Designing a nanobody against hisH

A surface that mixes aromatic rings, charged side chains and exposed backbone asks several things of a binder at once: nonpolar groups must be covered, while polar groups that lose water need new partners. Such a site, spread over strands, loops and helices, was the problem posed by the imidazole glycerol phosphate synthase subunit hisH of Cyanidium caldarium. The structures and binding effects described here, however plausible, were computed rather than measured.

Target sequence: MKNIGIINCGMGNLHSVSNAISNIGFNPVIINASKDLVSFACSALVLPGVGSFDLAIDRLEKKNLIEPVKLWIQEDRPFVGICLGLQLLFEGSDEGSKPGLKIFNGYVSQFKHSLVKKVPHMGWNKLYFNRFNTIDNLVPHYFHYDLQPWAYFVHSYYIEPKDCYTFNTTSLTFYGKQKIVSSISYNNILATQFHPEKSGLFGLFILKRFLSSY

Starting nanobody: EVQLVESGGGLVQAGGSLRLFCAASGFTFSSYAMAWLRQAPGKRREWVALITTGGSTDYADSVKDRFTISRDNAKNTVSLQMNSLKPEDTAIYFCAAEVWYTGSYIYTDYWGQGTQVTVSS

This is the structural model for those sequences.
């Protein structure tokens, strides 16, 4: 049974993420310090999160996890970002003033009420997939045309990529008039704006397929 | 600035053939997979055929073995050869780049105005 490290940045739904990892046949372990990555011999790393961008960065700094997470990604080791964990991969956010992990070029922007009726974007929404431009083959193979994949969203900010050269957009979602990049992949990174741990069978299939590839 | 212009549509009797063309401009054509979509009266827009940058093709079950998609990167064109046409193939046909799917719903930022194909019985 492989150990999957779940980073505790003091935010997000650690219990739900741990349960999802257990349900798909892996052993979830909580990462509170860089030594935990070595001690548990983790085969993959999950960065969850809901809420404040700056607070998450501050907590990662206080736990001395910024550089170990960056090194993990630089070494092309399996990595999953969920909701805030997707956003932290970018340069920064309208939500705050702290820099992100800067793995990808782009910024995190607040929804505008001129484009959306309600903030946050909360609830189930459709995912749109691209059959031939997706590096991440995890999703289209599990759903045929009669099943519309729905995922659970809860967020007030969304990513605006600066440069499409650094990653592949694996799904889009529409909320009001706003087009959202709802998932991305790059090498051994999978990151979603939605919560796969709260997205039923679809969310569990994505996680299982990705984590089983390692 | 991105333009996709379809042509070649028209009226044809059942069992006949048509060839559709799409001229593309305003983007790096060779870097995009291309597709043909169609929308029949009162129905949702559906994909028909796609061709990758490397030339691999795929088709909707309803047109497989009757339709052939091809591309010419030197001329920035994509075409759809439609053989053994049926009344059910009556639709507006659209050329598209980068097509996204959710069930039977389709989204793309890059698609043309379409060309009408009418198949009489």
């Amino acid at each position: 049974m492989k150990n999957i490290g779940i980073i505790n940045c003091g935010m997000g739904n650690l219990h739900s993420v741990s349960n999802a990892i257990s349900n798909i046949g892996f052993n979830p372990v909580i990462i509170n310090a860089s030594k935990d990555l070595v001690s548990f011999a983790c085969s993959a790393l999950v960065l969850p999160g809901v809420g404040s961008f700056d607070l998450a960065i501050d907590r990662l700094e206080k736990k001395n996890l910024i550089e170990p997470v960056k090194l993990w990604i630089q070494e092309d080791r399996p990595f999953v970002g969920i909701c805030l964990g997707l956003q932290l991969l970018f340069e920064g956010s309208d939500e705050g003033s702290k820099p992100g992990l800067k793995i990808f070029n782009g910024y995190v922007s607040q929804f505008k009420h001129s484009l959306v009726k309600k903030v946050p974007h909360m609830g189930w929404n459709k995912l749109y997939f691209n059959r031939f431009n997706t590096i991440d083959n995890l999703v289209p193979h599990y759903f045929h045309y009669d099943l519309q994949p729905w995922a659970y969203f809860v967020h007030s900010y969304y990513i605006e990529p600066k440069d499409c050269y650094t990653f592949n957009t694996t799904s889009l979602t529409f909320y009001g008039k706003q087009k959202i990049v709802s998932s991305i992949s790059y090498n051994n990174i999978l990151a979603t704006q939605f919560h796969p741990e709260k997205s039923g069978l679809f969310g569990l299939f994505i996680l299982k397929r990705f984590l089983s590839s390692y | 600035e991105v333009q996709l212009v379809e042509s070649g549509g028209g009226l044809v009797q059942a069992g006949g053939s048509l060839r559709l063309f799409c001229a593309a401009s305003g983007f790096t054509f060779s870097s995009y997979a291309m597709a043909w979509l169609r929308q029949a009266p009162g129905k949702r827009r559906e994909w028909v055929a796609l061709i990758t940058t490397g030339g691999s093709t795929d088709y909707a079950d309803s047109v497989k073995d009757r339709f052939t998609i091809s591309r010419d990167n030197a001329k920035n064109t994509v075409s759809l050869q439609m053989n053994s046409l049926k009344p059910e193939d009556t639709a507006i046909y659209f050329c598209a780049a980068e097509v996204w799917y959710t069930g039977s719903y389709i989204y793309t930022d890059y698609w043309g105005q379409g060309t009408q194909v009418t198949v009489s019985s």

Residues are numbered sequentially along each chain, not by an antibody scheme, and every substitution was in the binder. The starting design could not be placed reliably on the target.

Trial 1 changed A to F at position 33 in CDR1 and Y to F at position 101 in CDR3, neither of which had assignable contacts. The variant scored as poorly as the start, which was retained. Its placement was still uncertain.

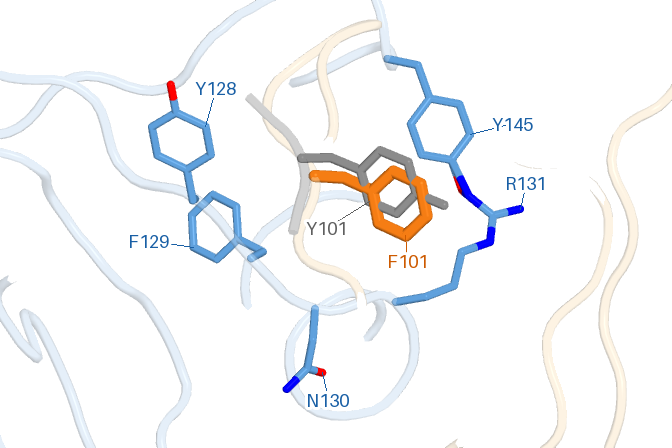
Y to F at position 101 is shown with target F129, R131 and Y145, with the old side chain gray, the new one orange and target residues blue. Throughout, dashed lines are the polar contacts of just the one model drawn; the text counts only contacts that most of the models share.

Trial 2 changed T to F at position 102 and G to F at position 103, both in CDR3 and without known partners. The prediction was equally poor. Two more aromatic rings in this loop did not produce a defined binding mode.

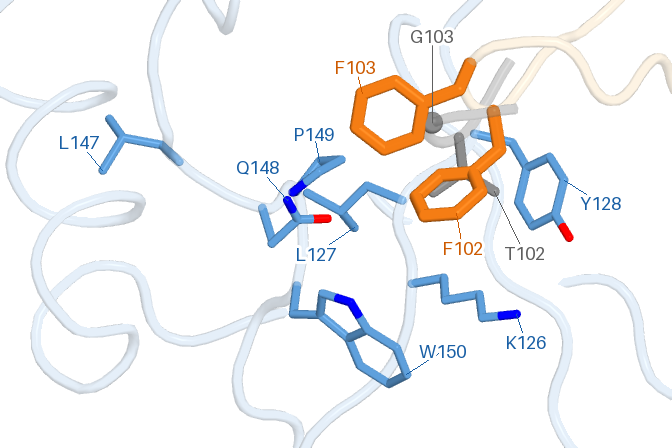
T to F at position 102 and G to F at position 103 are shown with target L127, Y128, L147 and Q148.

Trial 3 altered the same unplaced loop with T to E at position 102, S to N at position 104 and I to V at position 106. It scored level with the start, and again no contacts could be trusted.

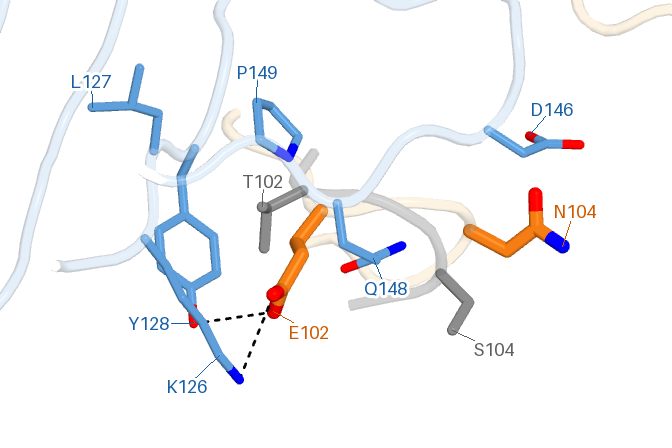
T to E at position 102 and S to N at position 104 appear with target K126, Y128, D146 and Q148.

Trial 4 made one substitution, S to E at position 56, a CDR2 residue with no established contact. It was expected neither to help nor to hurt. The pose remained unresolved, and the start was kept.

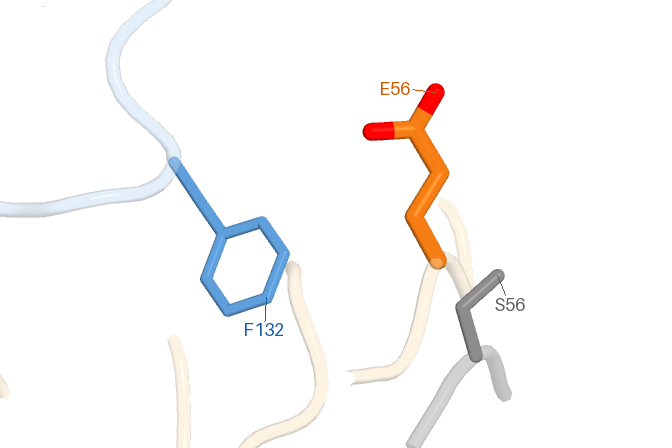
S to E at position 56 is shown with target F132.

Trial 5 combined L to M at position 50 and T to N at position 52, both in CDR2, with Y to F at position 101. None had defined partners beforehand. Predicted affinity increased greatly, making this the best design so far. Binder M50 now lay against target R131 and F132, and binder N52 also met F132. Binder F101 formed a backbone-to-backbone hydrogen bond with target F129 and rested against target R131 and F143. Phenylalanine, lacking tyrosine's hydroxyl, may be easier to bury there. Yet F101 had not rescued trial 1, so it probably depended on the residues accompanying it.

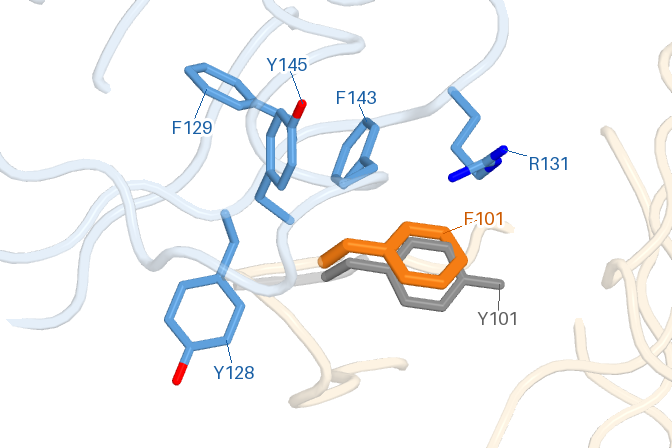
Y to F at position 101 is shown with target F129, R131 and F143.

Trial 6 changed A to V at position 33, S to E at position 56 and F to Y at position 101. Binder A33 had touched target F132, S56 had grazed it, and F101 had made the contacts just described. The variant scored far below the best design so far and was discarded. It no longer had a dependable pose. The restored hydroxyl was a plausible cause, although branched valine could also have crowded target F132.

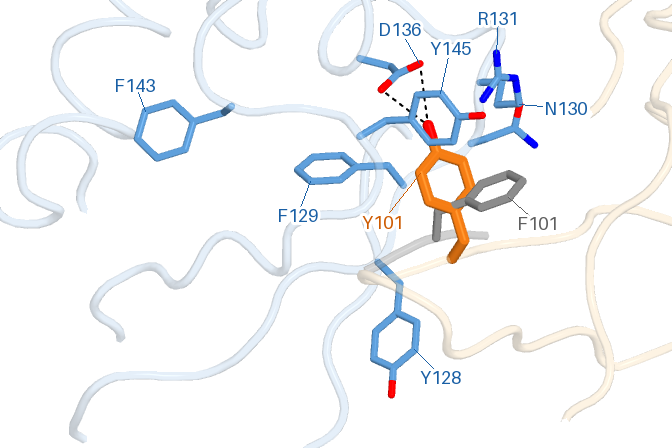
F to Y at position 101 appears with target F129, R131, D136 and F143.

Trial 7 changed Y to H at position 32 and A to F at position 33 in CDR1, S to E at position 56 in CDR2, and Y to E at position 105 and I to F at position 106 in CDR3. Binder Y32 had brushed target C164, A33 and more faintly S56 had touched target F132, Y105 had rested on target Q148, and I106 had lacked a stable partner. The modelled interaction got stronger, and all five were carried forward. Binder F33 covered target N130 and F132, E56 leaned on that same F132, and E105 formed a salt bridge with target K126. Binder H32 and F106 made no lasting contact, while W100 lost its contact with target T170, and Y107 with target L172. Fuller burial of target F132 or the new charge pair may have helped, but neither was isolated.

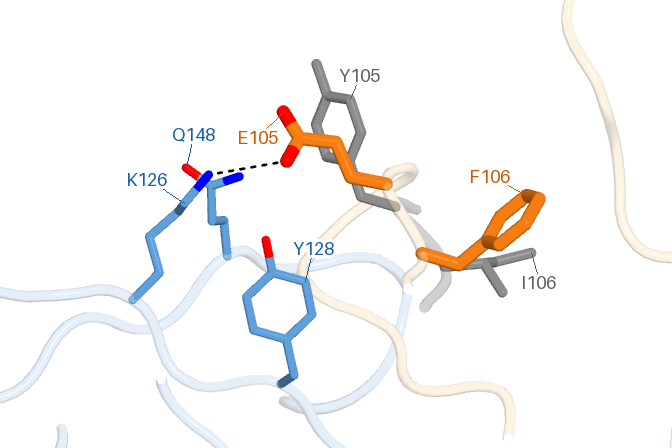
Y to E at position 105 and I to F at position 106 are shown with target K126, Y128 and Q148.

Trial 8 changed W to S at position 100 and D to W at position 109, both in CDR3. Binder W100 had spread across target Y128, F129, N130, T169, S171 and L172, and binder D109 had formed a salt bridge with target K179. Predicted affinity decreased sharply, and the pair was dropped. The nanobody adopted a different pose, with S100 only grazing target R131. Binder W109 had a backbone hydrogen bond to target K126 and lay against target F129, V139, F143 and P149. These contacts apparently could not replace the broad indole surface at position 100 and the salt bridge, whose separate contributions remained unknown.

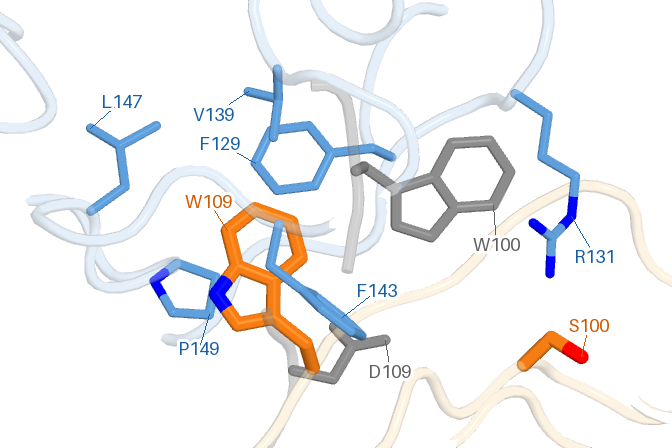
W to S at position 100 and D to W at position 109 are shown with target F129, R131 and F143, with the old binder laid onto the new pose.

Trial 9 changed E to Y at position 56, which had lain against target F132, and S to D at position 104, which had skimmed target Y145. The pair was expected to hurt and was not kept. Binder Y56 scarcely reached target F132, and D104 had no steady partner. The rigid ring may have fitted less well than glutamate, or the aspartate may have been repelled by target D146.

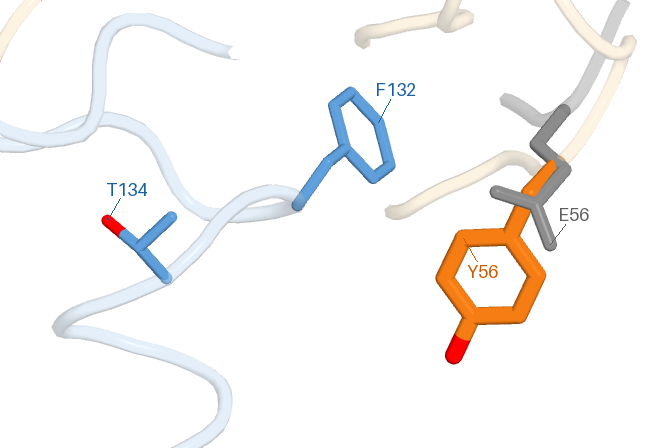
E to Y at position 56 appears with target F132 and T134.

Trial 10 changed S to D at position 31 in CDR1, with A to T at position 97 and S to K at position 104 in CDR3. Binder S31 had touched target Y165, A97 had made no consistent contact, and S104 had skimmed target Y145. The variant scored above the best design so far and replaced it. Binder D31 stayed against target Y165, K104 reached target D146, and the unchanged V99 gained a backbone hydrogen bond to target N130. Lysine near an acid was chemically reasonable, but threonine might instead have acted indirectly by adjusting the base of the loop.

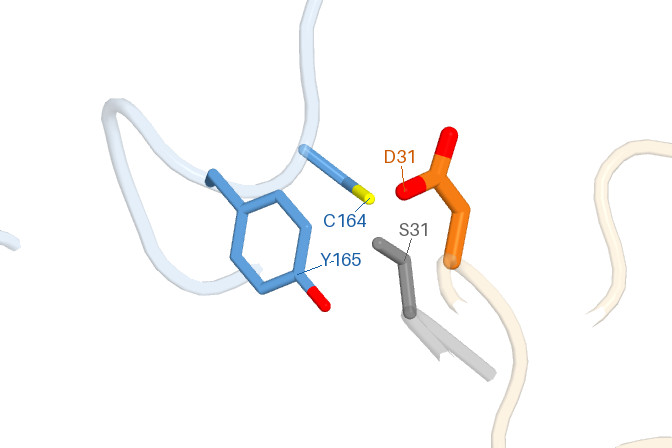
S to D at position 31 is shown with target C164 and Y165.

Trial 11 changed D to S at position 31, beside target Y165, and E to D at position 105, the salt-bridge partner of target K126. Predicted affinity was essentially unchanged, so the trial 10 design stayed. Binder S31 touched and hydrogen-bonded to target Y165, while the shorter D105 lost the bridge and only brushed target Q148. Either the bridge contributed little or the new hydrogen bond offset its loss.

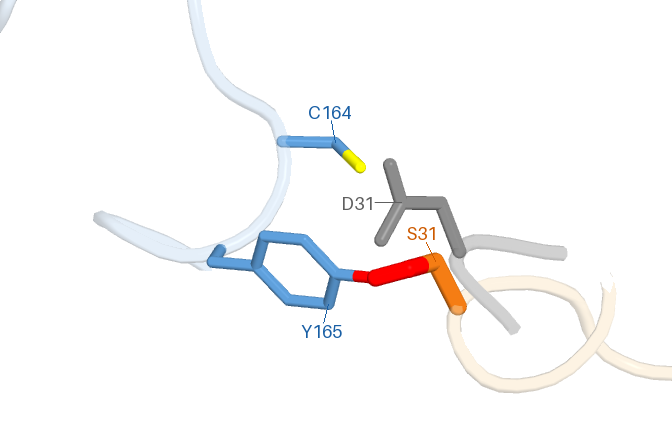
D to S at position 31 is shown with target C164 and Y165.

Trial 12 paired D to S at position 31 with K to S at position 104, replacing residues that touched target Y165 and D146, respectively. The modelled interaction held about steady, and neither substitution was adopted. Neither serine kept a persistent contact. This pointed to binder T97 as a possible source of the gain in trial 10, although it was never tested alone and had no direct contact to explain an effect.

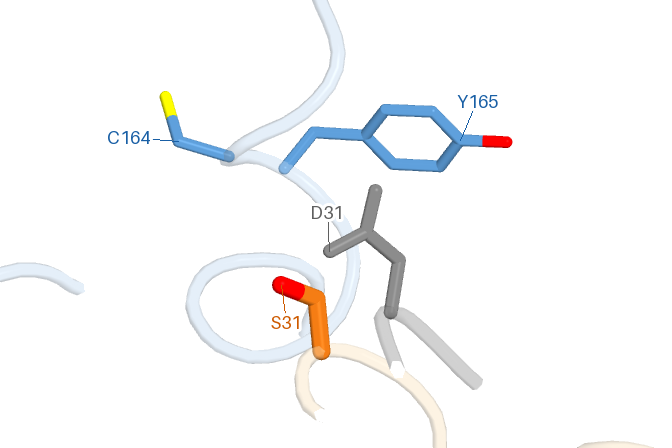
D to S at position 31 appears alongside target C164 and Y165.

Trial 13 changed M to L at position 50, which had lain against target R131 and F132, and D to G at position 65, a framework residue without a target partner. The variant scored about level with the best design so far, which was retained. Leucine kept both contacts, suggesting that either nonpolar chain could serve. Binder D58 lost its contact with target F132, and V99 its hydrogen bond to target N130, at no evident cost.

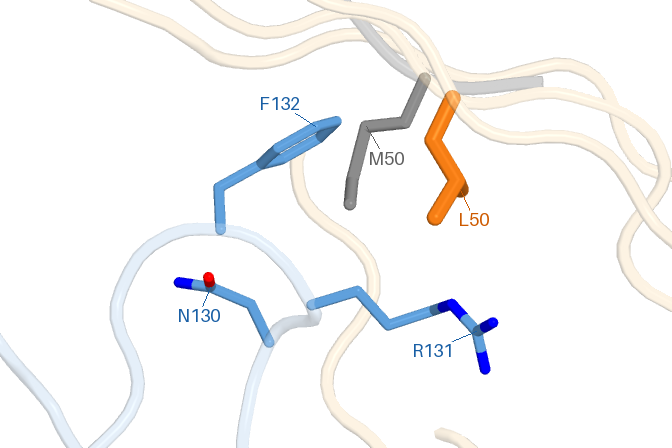
M to L at position 50 is shown with target N130, R131 and F132.

Trial 14 changed only K to S at position 104, where lysine had touched target D146. Predicted affinity hardly moved, and lysine was retained. Serine made no steady contact, so the lysine's contact appeared dispensable.

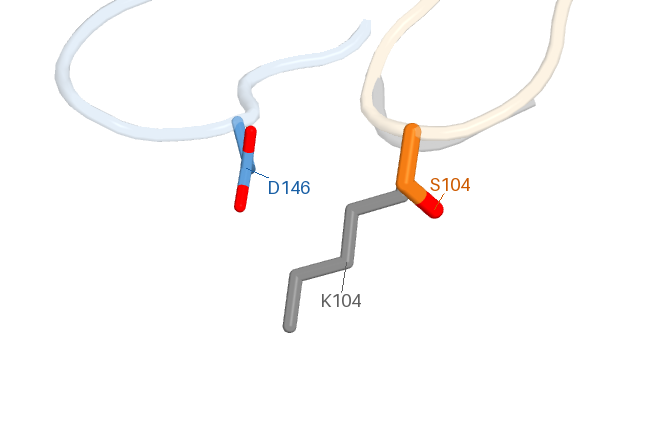
K to S at position 104 is shown with target D146.

The best design overall was that of trial 10, carrying the substitutions of trials 5, 7 and 10. It scored far above the start, although its interface was predicted with only moderate confidence.

Final nanobody: EVQLVESGGGLVQAGGSLRLFCAASGFTFSDHFMAWLRQAPGKRREWVAMINTGGETDYADSVKDRFTISRDNAKNTVSLQMNSLKPEDTAIYFCATEVWFTGKEFYTDYWGQGTQVTVSS

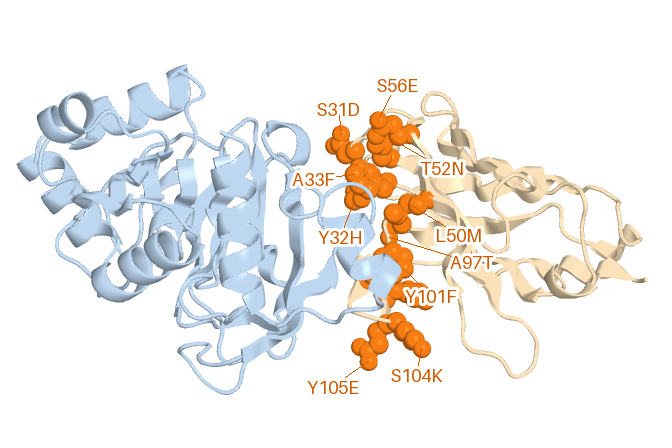
The final complex is shown with the target pale blue, the binder pale orange and side chains that differ from the start as orange spheres.

The predictions favored a CDR3 with a broad aromatic at position 100, across the target surface around Y128 and L172, phenylalanine at 101, against target R131 and F143, and an acid at 109, facing target K179. Binder F101, T102 and G103 hydrogen-bonded to the target backbone at F129, L127 and L147, respectively. The predictions also favored enclosing target F132 with an aromatic at binder position 33, methionine or leucine at 50 and asparagine at 52, while binder W47 touched target R131 and binder D58 paired with its charge. Threonine at 97 may have helped indirectly, whereas positions 31, 104 and 105 tolerated some smaller polar residues. Because most evidence came from combined substitutions, the predictions argued against combinations rather than single residues: valine at 33 with glutamate at 56 and tyrosine at 101, tyrosine at 56 with aspartate at 104, and serine at 100 with tryptophan at 109.